Side-chain swaps in a minibinder against a maleylpyruvate isomerase domain protein

The surface covered by the starting binder consisted of a helical stretch bearing a tryptophan, an alanine and lysines, together with nearby loops rich in aromatic and basic residues. It belongs to a mycothiol-dependent maleylpyruvate isomerase metal-binding domain-containing protein from the Nitrospinae/Tectomicrobia group. All structures and outcomes here were computed, with nothing measured at the bench.

Target sequence: MQEDHPVWREDCLSRIPLVQSETSRLSALWRGLSDEEWDRDTFCPGWTAATAISHVTTGGAFYHNTVRRALDGLPPEPPYGGDAKEFWAIRKVKGEELMALPRAEMMDIFDSTSADLQESLERITEADLDKPGYHPRGLTNLKAWIGMRLVELVVHDWDVRFEKESPCAVVPQGAEGMLVFIPDTLARLFNVRDKQPFEGRFHFRSTAPGRGWTLEVAGEEASVSAEVSGDYDAVIETDAEAHLLLPYGRLKREEAEKDGRLRVEGDVSAAGRLLGVVYCKY

Starting binder, 69 residues: DEEAEQSLLNYLFRLIEYEDFSIEEAYEIFKIVMPDDPLTLEEFEKRYEEKYGDGSDLPPAQRRQQRLF

The predicted pose of the binder on its target:
């Protein structure tokens, strides 16, 4: 049987409707927050729910511009001009402008910019997935942009609920939905982060839903493949939620291993070198 | 104005923690947003370490692996 190609391209396309349904769900939930909940701290220190929502809202316009330009065959240019430092500075200012608005107006902007983004995402075909889009950390492809919007919704939903739910869980459809993007996410994180070069071949497995992929490190670069065959230096196995929360720093590796949730088998030292780079940060 | 400074610091510390920015990169953004603020790089780093530091000499990436909420 032919997989449609490495890293589950058709499955990633199938997540575009999930971006829409999570957008709709969060619009309703966030509009329904009390004033106290709106100003309550999130998982991210110093961020209230309002802060997280404003950040997601600025992302909608940015992501729409990036996706639309790639689809229209335009150069991948920074949306605000300038370099990456100016991008983040301007995004902060835009977030502050949103937070100065009445809540209902910010949520209207969240809805309208998310609708624009959804329209652009729905134009993406298999042939478009490798087209480049601007990101302040380097160009990336439209396949990744689908996942980056989904993770923004899913993880910041978790962040907003963190102080009022114990235990706090990623919504199941979000964890399952994000899994297909994790291989590319891990490779990207390895490629952009500081590290000592090494060689290694790793088998990642998810226990629910059952999926596996290969991550190969060649010096300073990592690549991923849906092919799961041959010899591996180590196997890294956990569930879909942990595969999401670990690289985004919401779950600590030590705790996940201690609880038996994250299993590392084989050359544990080699796995440690990899996970010290791709499991964030930290 | 002191409240605005702290809001920007919190935003930038998130970039270090979750978007893989270096302390120096984040400080450059601070200078872009608040160019007249006298906070130095050394003071910026000290405030970052006070919030996220565990008292070790580990780089931010390794300290983040130990972080818990």
């Amino acid at each position: 049987m032919q997989e449609d190609h490495p890293v589950w391209r058709e499955d990633c396309l199938s997540r575009i409707p999930l971006v829409q349904s999570e957008t709709s769900r969060l619009s309703a939930l966030w509009r329904g927050l009390s004033d106290e909940e709106w100003d309550r701290d999130t998982f991210c220190p110093g961020w209230t729910a309002a802060t997280a929502i404003s950040h997601v809202t600025t992302g909608g316009a940015f992501y729409h511009n990036t996706v639309r330009r790639a689809l229209d065959g335009l150069p991948p240019e920074p949306p605000y001009g300038g370099d990456a430092k100016e991008f983040w500075a301007i995004r902060k200012v835009k977030g502050e402008e949103l937070m100065a608005l009445p809540r209902a107006e910010m949520m209207d902007i969240f809805d309208s910019t998310s609708a624009d983004l959804q329209e652009s995402l729905e134009r993406i075909t298999e042939a478009d997935l490798d087209k480049p889009g601007y990101h302040p950390r380097g160009l990336t492809n439209l396949k990744a942009w689908i996942g980056m919007r989904l993770v923004e919704l899913v993880v910041h939903d978790w962040d907003v609920r963190f102080e009022k739910e114990s235990p706090c869980a990623v919504v199941p459809q979000g964890a399952e939905g994000m899994l297909v993007f994790i291989p590319d996410t891990l490779a990207r994180l390895f490629n952009v982060r500081d590290k000592q070069p090494f060689e290694g071949r790793f088998h990642f497995r998810s226990t629910a839903p059952g999926r596996g992929w290969t991550l190969e490190v060649a010096g300073e670069e990592a690549s991923v493949s849906a092919e799961v065959s041959g010899d591996y230096d180590a196997v890294i196995e956990t569930d879909a939620e942990a595969h999401l929360l670990l690289p985004y720093g919401r779950l600590k590796r030590e705790e996940a291993e201690k609880d038996g949730r994250l299993r590392v088998e084989g050359d544990v030292s080699a796995a440690g070198r990899l996970l010290g780079v791709v499991y964030c940060k930290y | 104005d002191e409240e605005a400074e702290q809001s920007l610091l919190n935003y930038l510390f998130r970039l270090i923690e979750y978007e893989d920015f270096s302390i120096e990169e984040a400080y450059e953004i601070f200078k872009i947003v608040m160019p007249d603020d006298p906070l130095t790089l050394e003071e910026f780093e000290k405030r970052y370490e006070e919030k996220y530091g565990d008292g070790s000499d580990l780089p931010p990436a390794q300290r983040r692996q130990q972080r818990l909420f």

The binder's first two helices lay against the target helix carrying Lys85, Trp88, Ala89 and Lys92, and the loop between them reached the target's Arg193. Each mutant was compared with the reference, meaning the best design up to that point.

Phe69Lys ranked higher than the starting design and became the reference. Neither side chain at the binder's last position held a steady contact with the target. The pose shifted, and binder Arg64 left target Lys281 to pack on Phe162 and hydrogen-bond to the backbones of Phe162 and Glu165, while binder Asp20 stopped packing on Arg193. Any benefit was probably indirect.

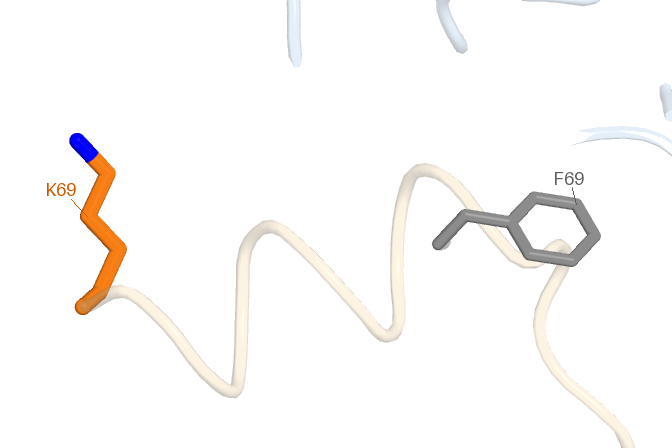
Phe69Lys, with the old binder laid onto the new pose and no target residue near enough to draw; close-ups show old side chains in gray, new ones in orange and target residues in blue. Here and below, any dashes link polar atoms that lie close in one sampled model; some don't hold up in repeat predictions, and the text doesn't count them.

Glu19Ser was predicted to be very harmful. In the binder's loop, Glu19 had packed on target Trp88 and hydrogen-bonded through its backbone to Arg137. With serine, no reliable pose emerged. Such a short side chain presumably could not cover the tryptophan ring, and it also removed a negative charge near an arginine.

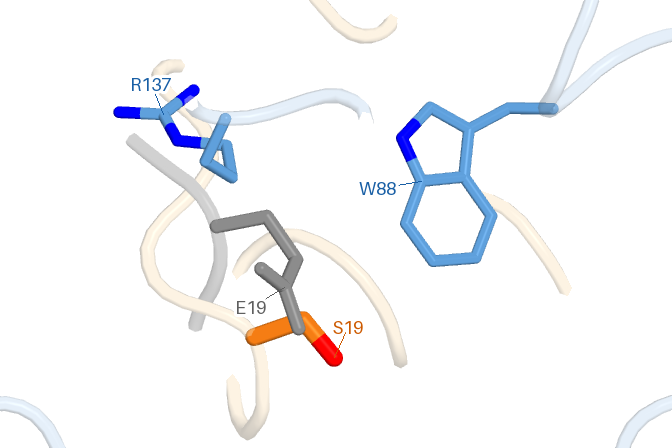
Glu19Ser with target Trp88 and Arg137.

Arg14Lys, in the first helix, ranked lower. Both residues packed on target Trp47, but the pose moved and binder Arg64 lost its hydrogen bond to Glu165. Lysine keeps the charge while lacking arginine's flat guanidinium group, which may have been the better partner for an aromatic ring.

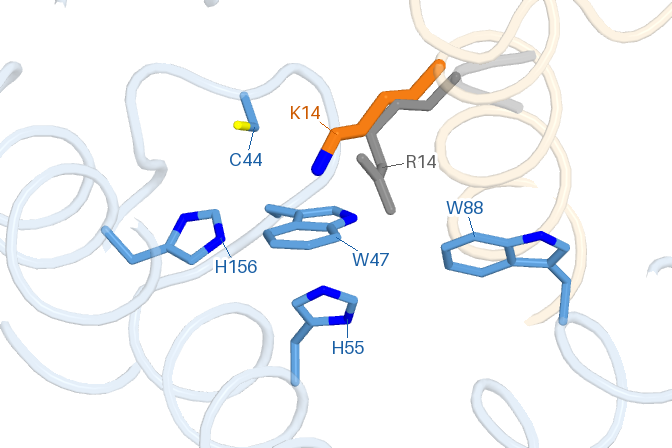
Arg14Lys among target Cys44, Trp47, His55, Trp88 and His156.

Tyr18Trp made no real difference and was not kept. This first-helix tyrosine had packed on target Cys280 and Tyr282 and hydrogen-bonded to the latter's backbone. Tryptophan lay against Tyr248 and Gly249 instead, in a shifted pose without Arg64's links to Phe162 and Glu165. The new packing may have offset those losses.

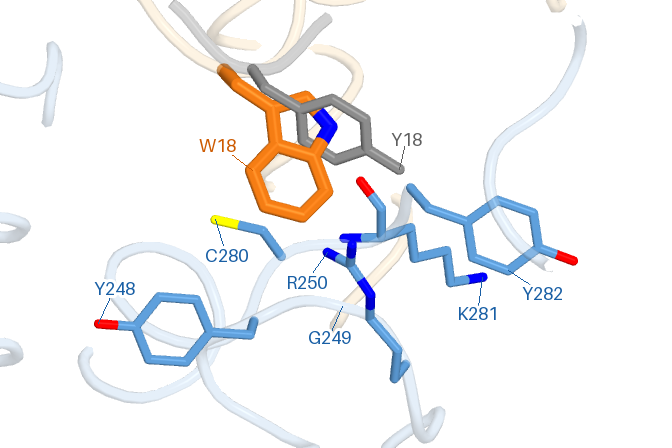
Tyr18Trp with target Tyr248, Gly249, Arg250, Cys280 and Tyr282.

With Ala61Asp, the design ranked far lower. Ala61, in the binder's fourth helix, had rested on target Phe43, and the mutant could not be placed with confidence. A carboxylate is costly to bury against a phenyl ring, which likely made it a poor substitute for a methyl group.

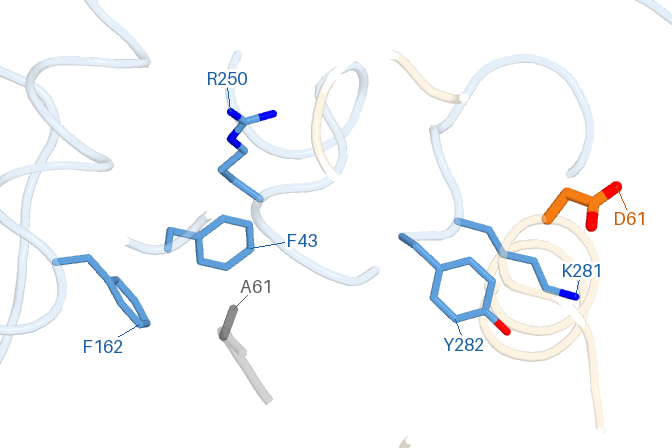
Ala61Asp, laid onto the earlier pose, near target Phe43, Phe162 and Arg250.

Glu5Lys was predicted to be harmful. Neither residue at this first-helix position touched the target steadily, and the only contact lost was binder Arg64's hydrogen bond to Glu165. The contacts gave no clear explanation.

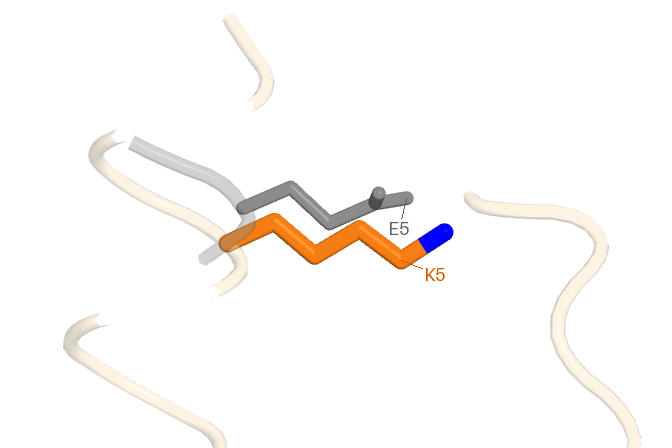
Glu5Lys, with no target residue close enough to show.

Glu19Ile ranked below the reference. Isoleucine kept the backbone hydrogen bond to target Arg137 and packed on that residue, but the contact with Trp88 disappeared, as did Arg64's hold on Phe162 and Glu165 in the altered pose. Together with the serine mutant, this suggested that glutamate's reach, its charge or both mattered here.

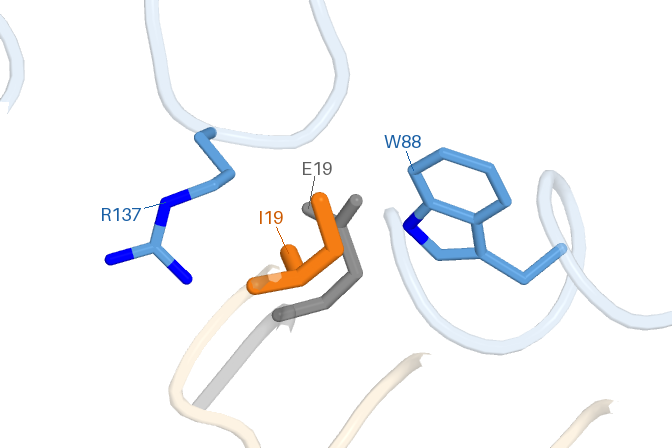
Glu19Ile beside target Trp88 and Arg137.

Phe21Leu was predicted to be helpful and joined Phe69Lys in the reference. Phenylalanine in this binder loop had packed on target Trp88, whereas leucine only grazed it. As the pose adjusted, binder Ile29 gained packing on Trp88 and Leu68 on Gly276, although Arg64 let go of Phe162 and Glu165. The smaller side chain may have let the second helix settle against the tryptophan.

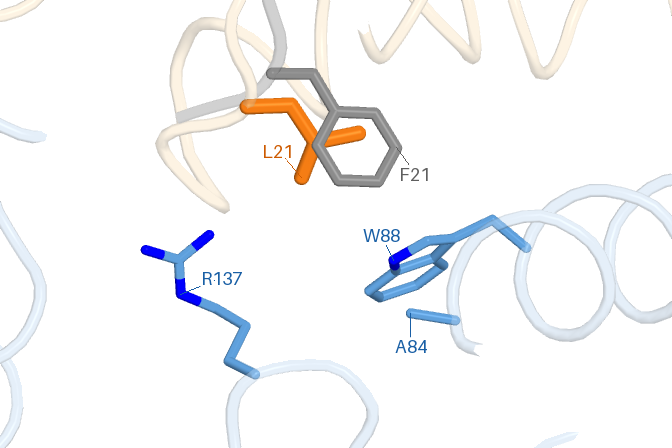
Phe21Leu with target Ala84, Trp88 and Arg137.

Arg67Gln was predicted to be harmless but brought no gain, so arginine stayed. From the fourth helix it had merely brushed target Glu254 and Tyr282, and glutamine found no lasting partner. In the shifted pose, binder Lys69 formed a salt bridge with Glu255 while Leu68 left Gly276, apparently an even trade.

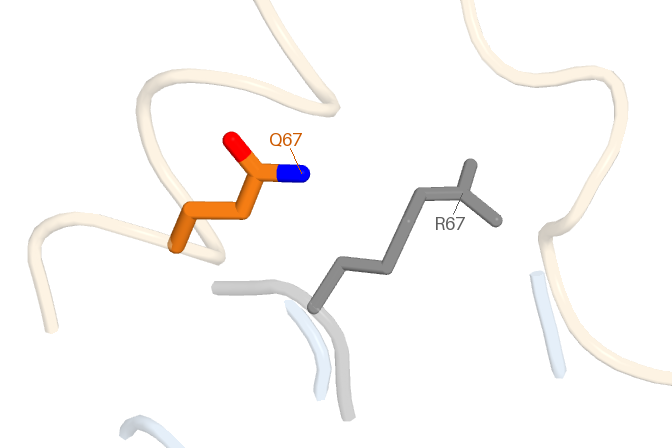
Arg67Gln, with the old binder laid onto the new pose and no target residue in range.

A large drop in rank followed Asp20Val. In the reference, this loop aspartate packed on target Arg193, though it also sat near the like charge of Asp194. Valine left the binder without a dependable pose. Losing an acid beside the arginine, or putting a branched side chain into the loop, may have outweighed any relief from repulsion.

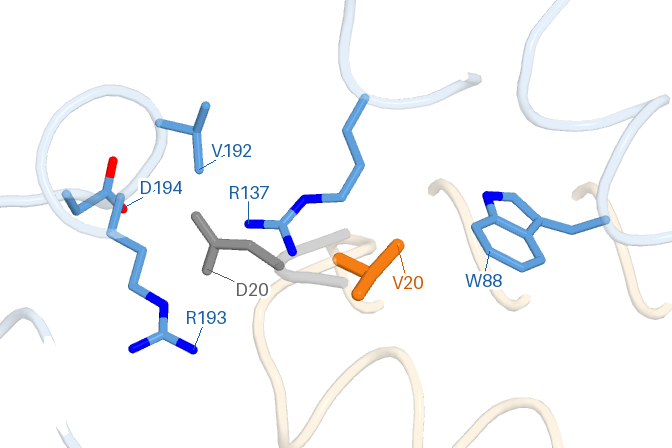
Asp20Val near target Arg137, Arg193 and Asp194.

Gln62Glu left the ranking essentially unchanged and was set aside. Neither form of this fourth-helix residue had a steady target contact, consistent with the small effect. The pose moved, giving binder Asp20 a backbone hydrogen bond to Arg137 and taking Leu68 off Gly276.

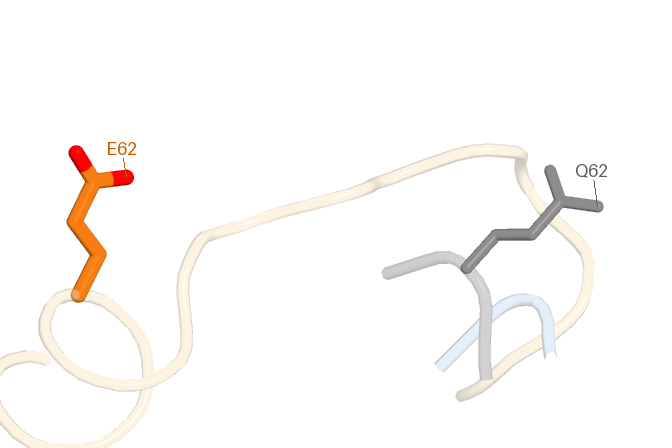
Gln62Glu, with the old binder superposed on the new pose and no target residue nearby to draw.

Val33Ser ranked much lower. Val33, in the second helix, had packed on target Ala89, and the serine mutant had no trustworthy placement. An alanine offers only a methyl group to pack against, so a smaller, polar partner probably left this hydrophobic spot poorly covered.

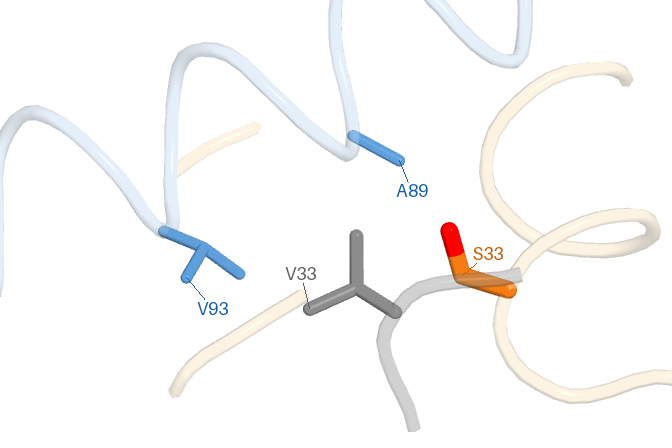
Val33Ser facing target Ala89 and Val93.

Leu68Phe ranked about level with the reference and was not adopted. Near the binder's end, leucine had packed on target Gly276 and Tyr279, while phenylalanine lay against Arg253, Leu275 and Gly276. This patch seemed to accept either hydrophobic shape.

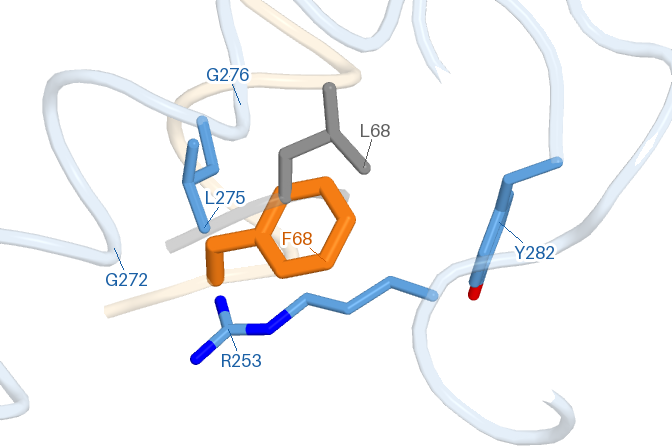
Leu68Phe, with the old binder laid onto the new pose, near target Arg253, Leu275 and Gly276.

Arg14Trp ranked higher and was carried forward. Arginine had packed on target Cys44 and Trp47, close to the like charge of Arg250. Tryptophan kept that packing and extended it to His55. With the shift in pose, binder Asn10 met Gly46, Lys51 met Pro45, and Tyr18 moved from Tyr282 to Gly249, while Leu68 lost Gly276. Given the lysine result, the site appeared to favor a broad, flat side chain, and removing the positive charge may also have helped.

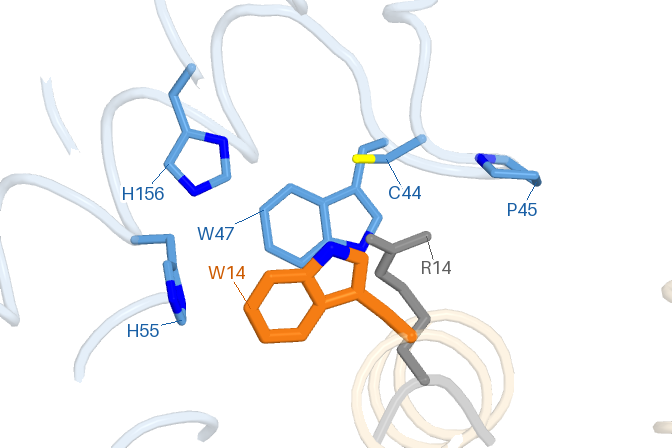
Arg14Trp among target Cys44, Pro45, Trp47, His55 and His156.

The best design overall was Arg14Trp/Phe21Leu/Phe69Lys. It ranked far higher than the start, and its interface was predicted with confidence.

Final binder: DEEAEQSLLNYLFWLIEYEDLSIEEAYEIFKIVMPDDPLTLEEFEKRYEEKYGDGSDLPPAQRRQQRLK

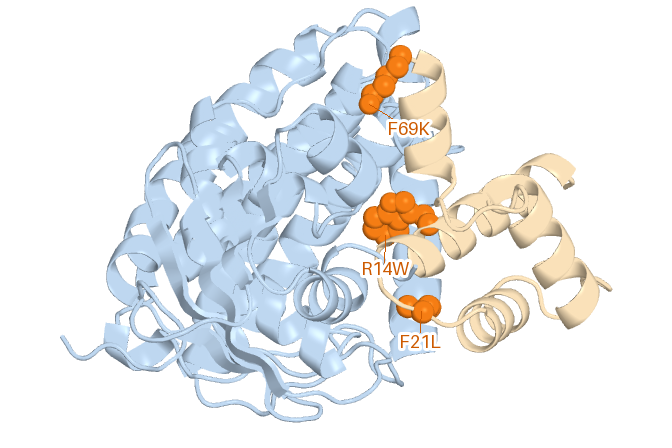
The final complex, with the target in pale blue, the binder in pale orange and the changed side chains as orange spheres.

The predictions favored a nonpolar cover over target Trp88 and Ala89, provided by binder Tyr11, Leu15, Leu21, Ile29, Ile32 and Val33, with leucine preferred to phenylalanine at 21. They also favored tryptophan at 14 against target Cys44, Trp47 and His55, and acids at 19 and 20, which in the final model formed salt bridges with Arg137 and, for Asp20, Arg193. Binder Ser7 hydrogen-bonded to Lys92 and Glu96, and Glu28 paired with Lys85, though neither was varied. Lysine beat phenylalanine at 69 and ended up paired with target Glu255. Positions 18, 62, 67 and 68 tolerated the swaps tried. The changes to avoid, by these predictions, were above all removing the loop acids or putting serine at 33 or aspartate at 61, and to a lesser degree lysine at 5 or 14.